Mutating a nanobody against acyl carrier protein

The target was acyl carrier protein.

Target sequence: MSEIASRVKAIIVDKLGVEESEVTNEASFTNDLGADSLDTVELIMEFEKEFGISIPDDQAEKIGTVGDAVSYIEEHAK

Starting nanobody: EVQLVESGGGLVQPGRSLTLSCAASGFGSRLLNIGWYRQAPGKQRELVAAIDIYGTYYADSVKGRFTISRDNAKNSIYLQMNSLRPEDTALYYCAKARTYSADILNEEGYDYWGQGTQVTVSS

The predicted pose of the binder on its target:
């Protein structure tokens, strides 16, 4: 698991209060991890802050799984 | 393609009401970090009202008279302007920030601007 993936998963565990074992790449924030609309917006804001990136809101809506988040951040950070 | 289109401006007498509309297309479906600015002739553009994920914000000069609202199904925001005064005369702009983390209280946080709709309050 990459350093970015580890950091993304840590944010998700902390923000959503889920078990680390639930945070798989395939896990959907809303369907699998219990995130509501506020949670999903706040997760994106935390990713922007942690990784120093900007995520346009139309792109943020396409980030539905943990893997989507990791991929986006790996592509746009550094 | 992204687009912000204002409508609903006009000439009204003091004490009357108007409703402005802003149709937003090509953005995320939540319509967050979006709001209204205005610019009177010879003045700097100023924030009137805005919406983020936590709520709404109003300039002190319009509190209690203006109400911002949002209809996500129509991709639109509205500004209900009651008890209009001559000093409310201005070109009213819809503006939207690109990201969720934008500072919506500063003009520099907004990336997209409409062409504006004129509101004139006169006897």
């Amino acid at each position: 698991m990459s350093e970015i993936a580890s950091r993304v998963k840590a944010i998700i565990v902390d923000k959503l209060g889920v078990e680390e074992s639930e945070v798989t790449n395939e896990a959907s924030f809303t369907n699998d991890l219990g995130a509501d609309s506020l949670d999903t917006v706040e997760l994106i804001m935390e990713f922007e802050k942690e990784f120093g990136i900007s995520i346009p809101d139309d792109q943020a809506e396409k980030i539905g799984t943990v893997g989507d988040a990791v991929s986006y951040i790996e592509e746009h950070a550094k | 393609e992204v687009q912000l289109v204002e409508s609903g401006g006009g000439l009204v007498q003091p004490g009357r009401s108007l409703t402005l509309s802003c149709a937003a297309s090509g953005f995320g479906s939540r319509l967050l970090n979006i709001g209204w600015y205005r610019q009177a002739p010879g003045k700097q553009r100023e924030l009137v009202a805005a919406i983020d994920i936590y709520g709404t914000y109003y300039a002190d000069s319009v509190k209690g008279r203006f109400t911002i609202s949002r209809d996500n199904a129509k991709n639109s925001i509205y500004l209900q302007m009651n008890s209009l005064r001559p000093e409310d005369t201005a070109l009213y702009y819809c503006a939207k920030a690109r990201t969720y983390s934008a500072d919506i209280l500063n003009e520099e946080g907004y990336d997209y601007w409409g062409q504006g709709t004129q509101v004139t309050v006169s006897s």

All structures and outcomes here were computed, with each verdict resting on how a predicted interface scored rather than on an experiment.

The first mutant changed the nanobody's Leu105 to Asp in the CDR3 loop (numbering is sequential along each chain), and the modelled interaction got much weaker. Neither residue kept a consistent contact with the target, although the binder's Thr99 lost its packing against target Ser54. An added negative charge may have been unwelcome near such an acidic protein, but the contacts did not explain so large a drop. The starting design remained the baseline.

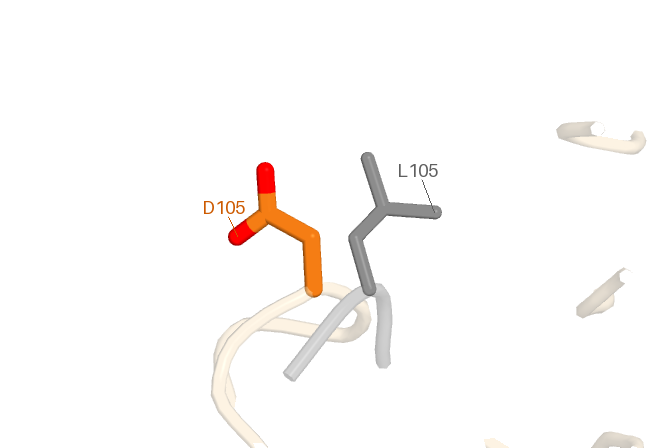
Leu105 to Asp, with the old side chain gray and the new one orange; target residues, blue in close-ups, are too distant to appear here. Here and below, any dashes link polar atoms that lie close in one sampled model; only those that persist from model to model count as bonds in the text.

Mutating Tyr100 to Leu, also in CDR3, was predicted to weaken binding sharply. The tyrosine had nestled against Val41, Ile44, Met45, Asp57 and Ala60, a largely nonpolar patch on the target's helices. With leucine, the nanobody could not be placed reliably, suggesting that a smaller hydrophobic side chain was no substitute for the broad ring.

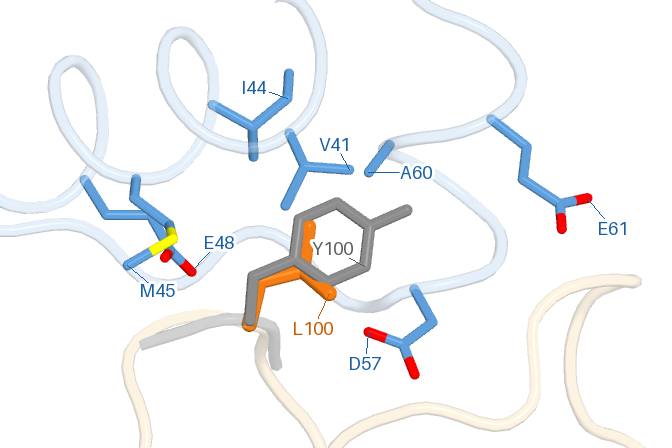
Tyr100 to Leu, among target residues including Val41, Ile44, Met45 and Ala60.

With Ser101 to Asp in CDR3, the modelled interface deteriorated badly. Serine had made two hydrogen bonds to target Glu48, one involving backbone, whereas the mutant's position on the target was uncertain. Aspartate probably replaced a hydrogen bond donor with a charge that repelled the glutamate.

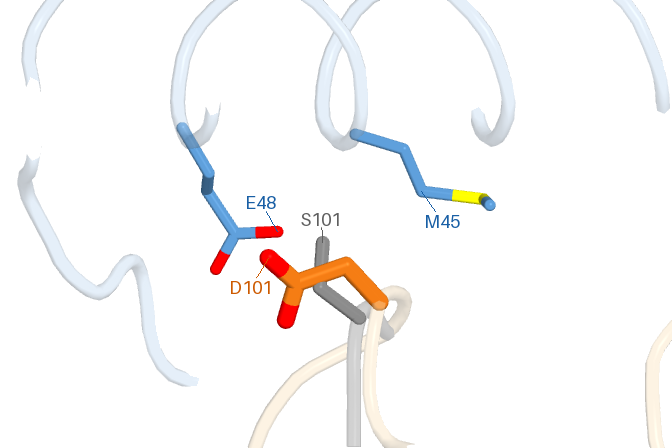
Ser101 to Asp, beside target Met45 and Glu48.

The Tyr100 to Phe mutant, which lacked only a hydroxyl, was far inferior by the score. Its ring still lay against target Val41, Ile44, Met45 and Asp57 but no longer reached Ala60. Elsewhere in the binder, Ile53 gained contact with target Met45, while Tyr54 lost its hydrogen bond to target Glu42 and Thr99 came away from target Ser54. The hydroxyl had shown no hydrogen bond of its own, so it may have helped by filling space and seating the ring.

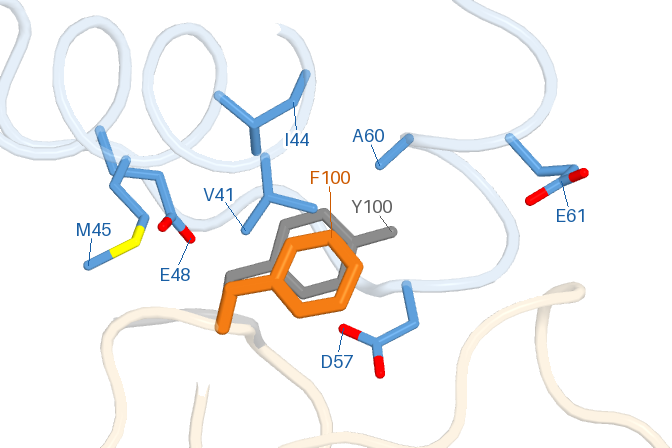
Tyr100 to Phe, with target residues including Val41, Ile44, Met45, Asp57 and Ala60.

Changing Arg98 to Gly in CDR3 made the modelled interaction far weaker. Arginine had rested on target Pro56 and formed a backbone-to-backbone hydrogen bond with Asp57, and the mutant gave no dependable arrangement. Glycine has no side chain to cover a proline, and its flexibility may also have unsettled the backbone pairing.

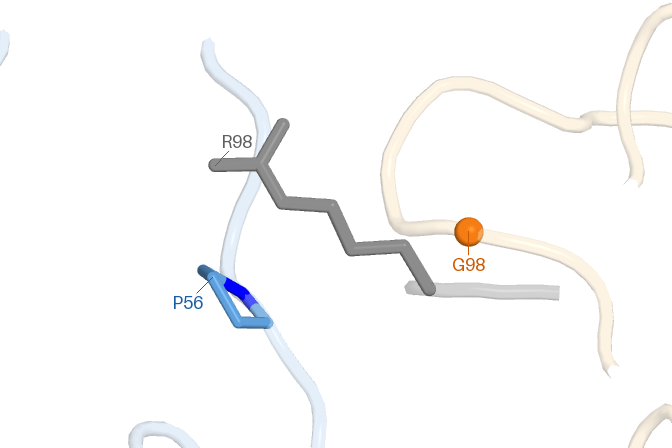
Arg98 to Gly, overlaid on the baseline's pose next to target Pro56.

Thr99 to Tyr, in CDR3, was predicted to weaken binding. Threonine had touched only Ser54 of the target, while tyrosine extended along that loop to Ile55 and Pro56 as well. The binder's Ser101 also gained contact with target Met45, but its Arg30 and Leu32 both lost target Val41. The bulky ring may have won its loop contacts by shifting CDR1 away from the helix.

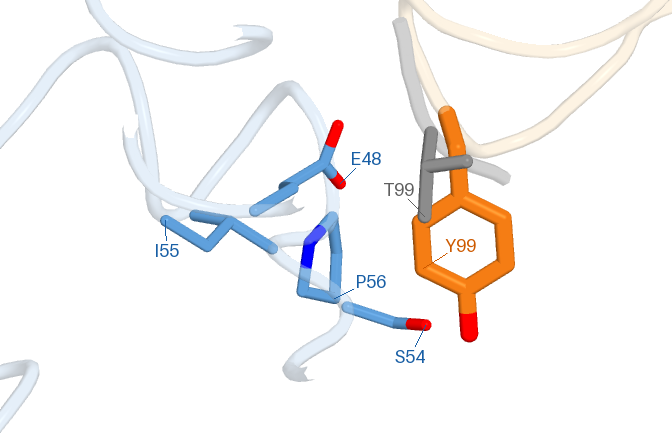
Thr99 to Tyr, near target Glu48, Ser54, Ile55 and Pro56.

When the mutation was Thr99 to Ser, the modelled interface improved. The residue gave up its packing against target Ser54 and formed a hydrogen bond to Glu48, joining the binder's Ser101 at that glutamate. Removing threonine's methyl group plausibly freed the hydroxyl to turn toward the carboxylate, a good acceptor. This mutant became the baseline, and Ser99 was carried forward.

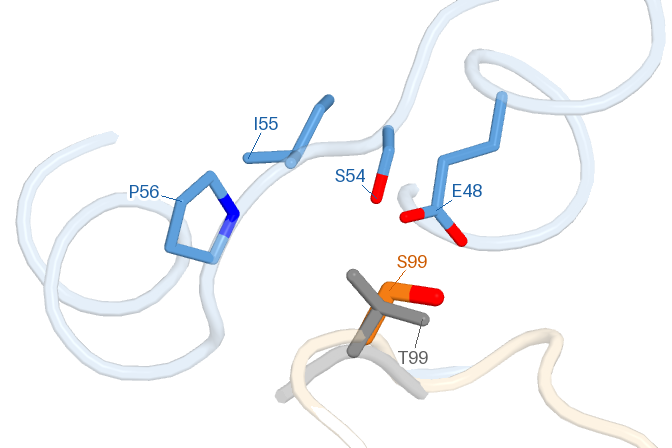
Thr99 to Ser, with target Glu48 and the loop from Ser54 to Pro56.

In CDR1, Arg30 to Ile left the modelled interaction much weaker. Arginine had hydrogen bonded to target Ser37 and Thr40, leaned on Val41 and made a backbone hydrogen bond with Glu61. Isoleucine merely grazed Glu61. A short, nonpolar side chain presumably lacked both the reach and the donors needed to engage those target hydroxyls.

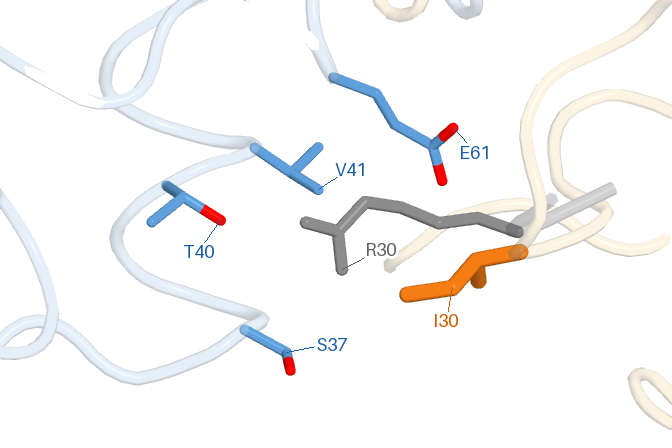
Arg30 to Ile, shown with target Ser37, Thr40, Val41 and Glu61.

Next door in CDR1, Ser29 to Tyr proved far inferior to the baseline by the score. The backbone hydrogen bond with target Glu61 survived, but serine's other hydrogen bond to that residue gave way to simple packing. Tyrosine also carries a hydroxyl, but it probably sat too far out to serve the same carboxylate.

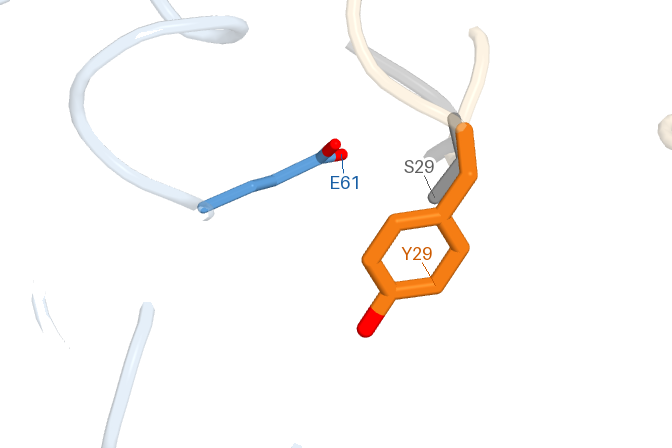
Ser29 to Tyr, alongside target Glu61.

Back in CDR3, Arg98 to Lys was predicted to weaken binding by a wide margin. Arginine's packing against target Pro56 and its backbone pairing with Asp57 dwindled to faint brushes with Ile55, Pro56 and Asp57. Both side chains are positive, so charge alone did not seem to be what this position needed. The slender, flexible lysine may have settled less well over the proline.

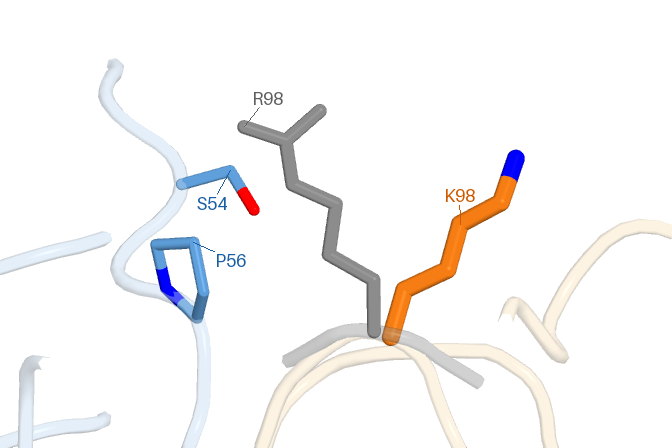
Arg98 to Lys, close to target Ser54 and Pro56.

With Gly28 to Phe, in CDR1, the modelled interface deteriorated steeply. Glycine's backbone hydrogen bond to target Asp57 was replaced by contacts with Asp57 and Asp58, both poor partners for a nonpolar ring. The binder's Arg30 also lost its hydrogen bond to target Thr40 and its contact with Val41, and binder Ser101 lost its backbone hydrogen bond to Glu48. Losses in both CDR1 and CDR3 suggested that the added bulk had displaced the nanobody.

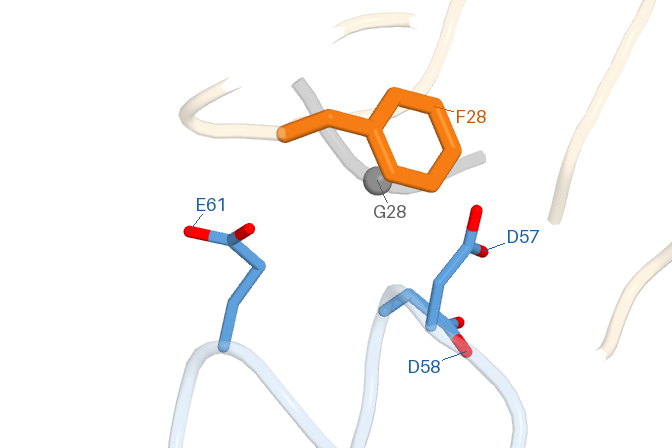
Gly28 to Phe, near target Asp57, Asp58 and Glu61.

Tyr100 to His was predicted to weaken binding greatly. Where tyrosine had covered the target patch around Val41, Ile44 and Met45, histidine yielded no trustworthy complex. Its ring is flat too, but it is smaller and more polar, and likely matched that greasy surface poorly.

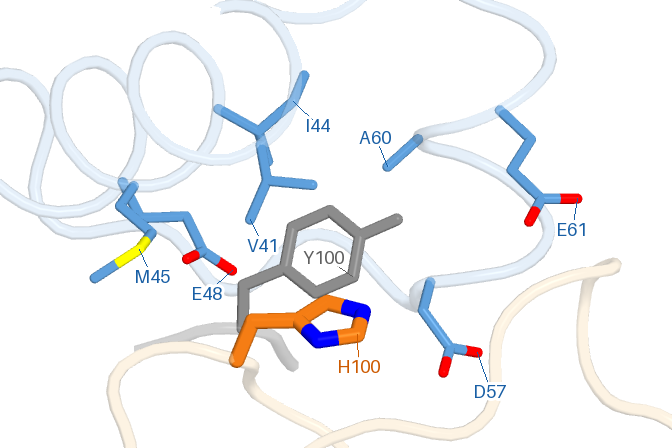
Tyr100 to His, superimposed on the baseline's pose among target residues including Val41, Ile44, Met45 and Ala60.

After Tyr100 to Arg, the modelled interaction got far weaker. Tyrosine's snug fit against target Val41, Ile44, Met45, Asp57 and Ala60 gave way to an ambiguous placement of the nanobody. Although acidic residues border this patch, its center is hydrophobic, and a flexible, charged side chain was probably costly to bury there and the wrong shape to fill it.

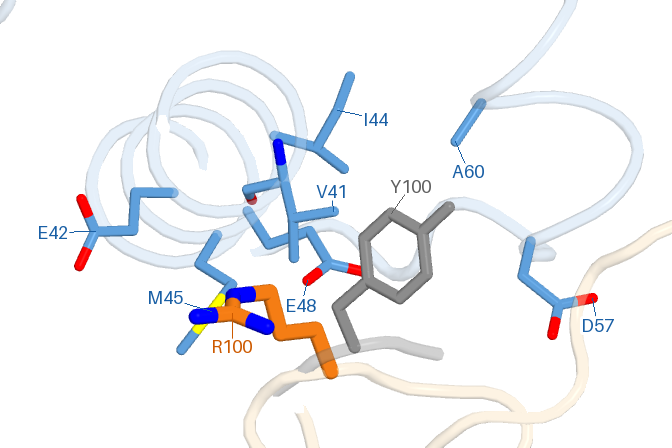
Tyr100 to Arg, laid onto the baseline's pose with target residues including Val41, Ile44, Met45, Glu48 and Asp57.

The Ser99 to Trp mutant was markedly inferior by the score. Serine had hydrogen bonded to target Glu48, but with tryptophan no convincing binding mode emerged. Together with the earlier tyrosine and threonine results, this suggested that position 99 had little room and best suited a small donor next to the glutamate.

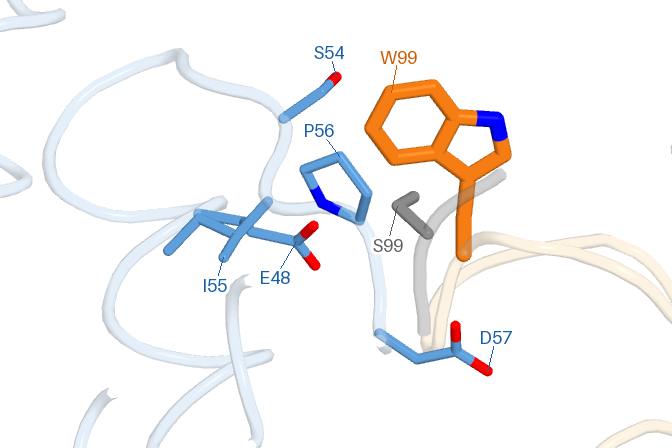
Ser99 to Trp, beside target Glu48 and the stretch from Ser54 to Asp57.

Changing Ser101 to Lys made the modelled interface deteriorate severely. In place of serine's hydrogen bonds to target Glu48, the prediction offered only a doubtful orientation. Lysine could in principle pair with a glutamate, but it may have been too long for so close a partner. Since aspartate had also fared badly here, serine's size and hydrogen bond geometry seemed to matter more than either charge.

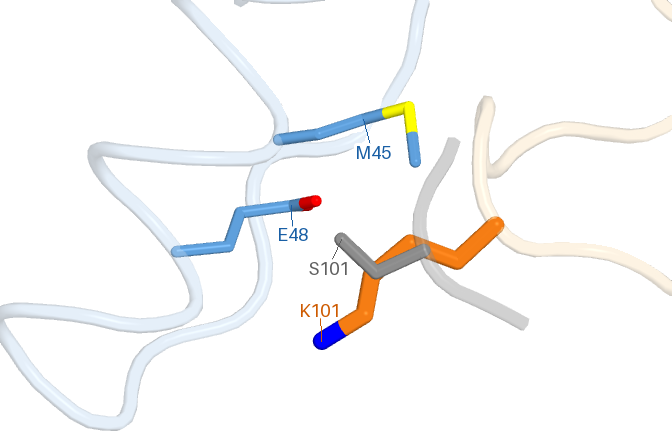
Ser101 to Lys, next to target Met45 and Glu48.

Arg98 to Val was predicted to strengthen binding. Valine kept both the contact with target Pro56 and the backbone-to-backbone hydrogen bond with Asp57, so the contacts alone did not account for the gain. Its compact, branched side chain may have covered the proline while holding the backbone steady, something the more flexible glycine and lysine would do poorly. This mutant became the baseline.

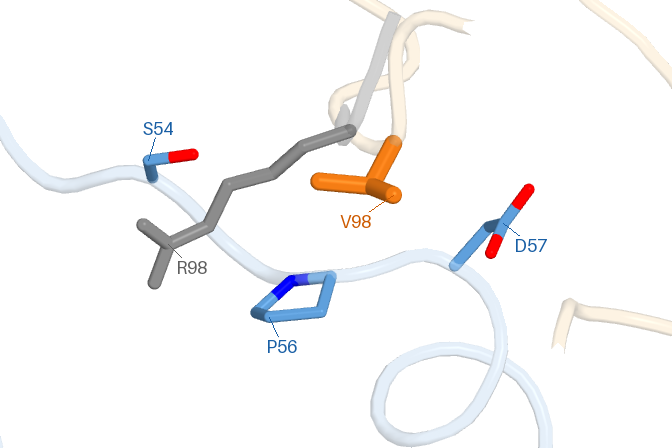
Arg98 to Val, with target Ser54, Pro56 and Asp57.

The best design overall carried Arg98 to Val and Thr99 to Ser. It was superior to the starting nanobody by the score, and its interface was predicted with confidence.

Final nanobody: EVQLVESGGGLVQPGRSLTLSCAASGFGSRLLNIGWYRQAPGKQRELVAAIDIYGTYYADSVKGRFTISRDNAKNSIYLQMNSLRPEDTALYYCAKAVSYSADILNEEGYDYWGQGTQVTVSS

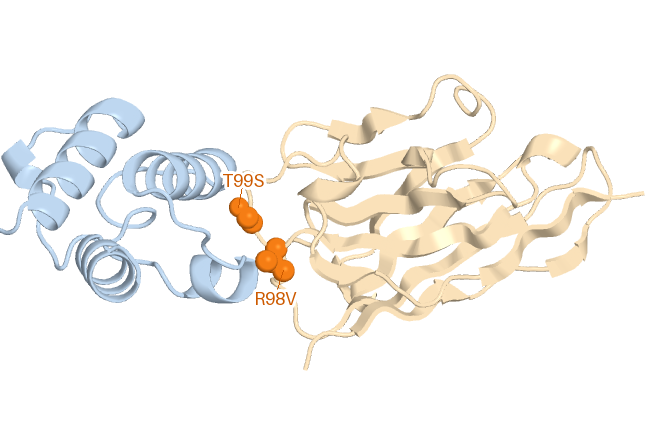
The final complex, with the target pale blue, the nanobody pale orange, and its Val98 and Ser99 side chains as orange spheres.

Against this target, the predictions favored a CDR3 anchored by Tyr100 on the hydrophobic patch of Val41, Ile44, Met45 and Ala60, where even phenylalanine fell well short. Beside that anchor, they preferred small hydroxyl side chains at binder positions 99 and 101, both hydrogen bonding to target Glu48. Position 98 did best with a compact nonpolar residue that rested on target Pro56 and preserved the backbone pairing with Asp57.

In CDR1, the models favored keeping Gly28 close against target Asp57, a short donor at position 29 for target Glu61, and the long reach of Arg30 toward target Ser37 and Thr40. The final interface also included binder Ile53 against Leu38 and Val41, binder Tyr54 hydrogen bonded to Glu42, and a salt bridge from binder Lys96 to Asp57, though no mutant tested those positions.

The changes to avoid, by these predictions, were bulky rings at binder positions 28, 29 and 99, glycine or lysine at 98, isoleucine at 30, and aspartate at 101 or 105. Adding positive charge at 100 or 101 also fared poorly despite the target's acidity, suggesting that close fit and well-placed hydrogen bonds counted for more here than opposite charge.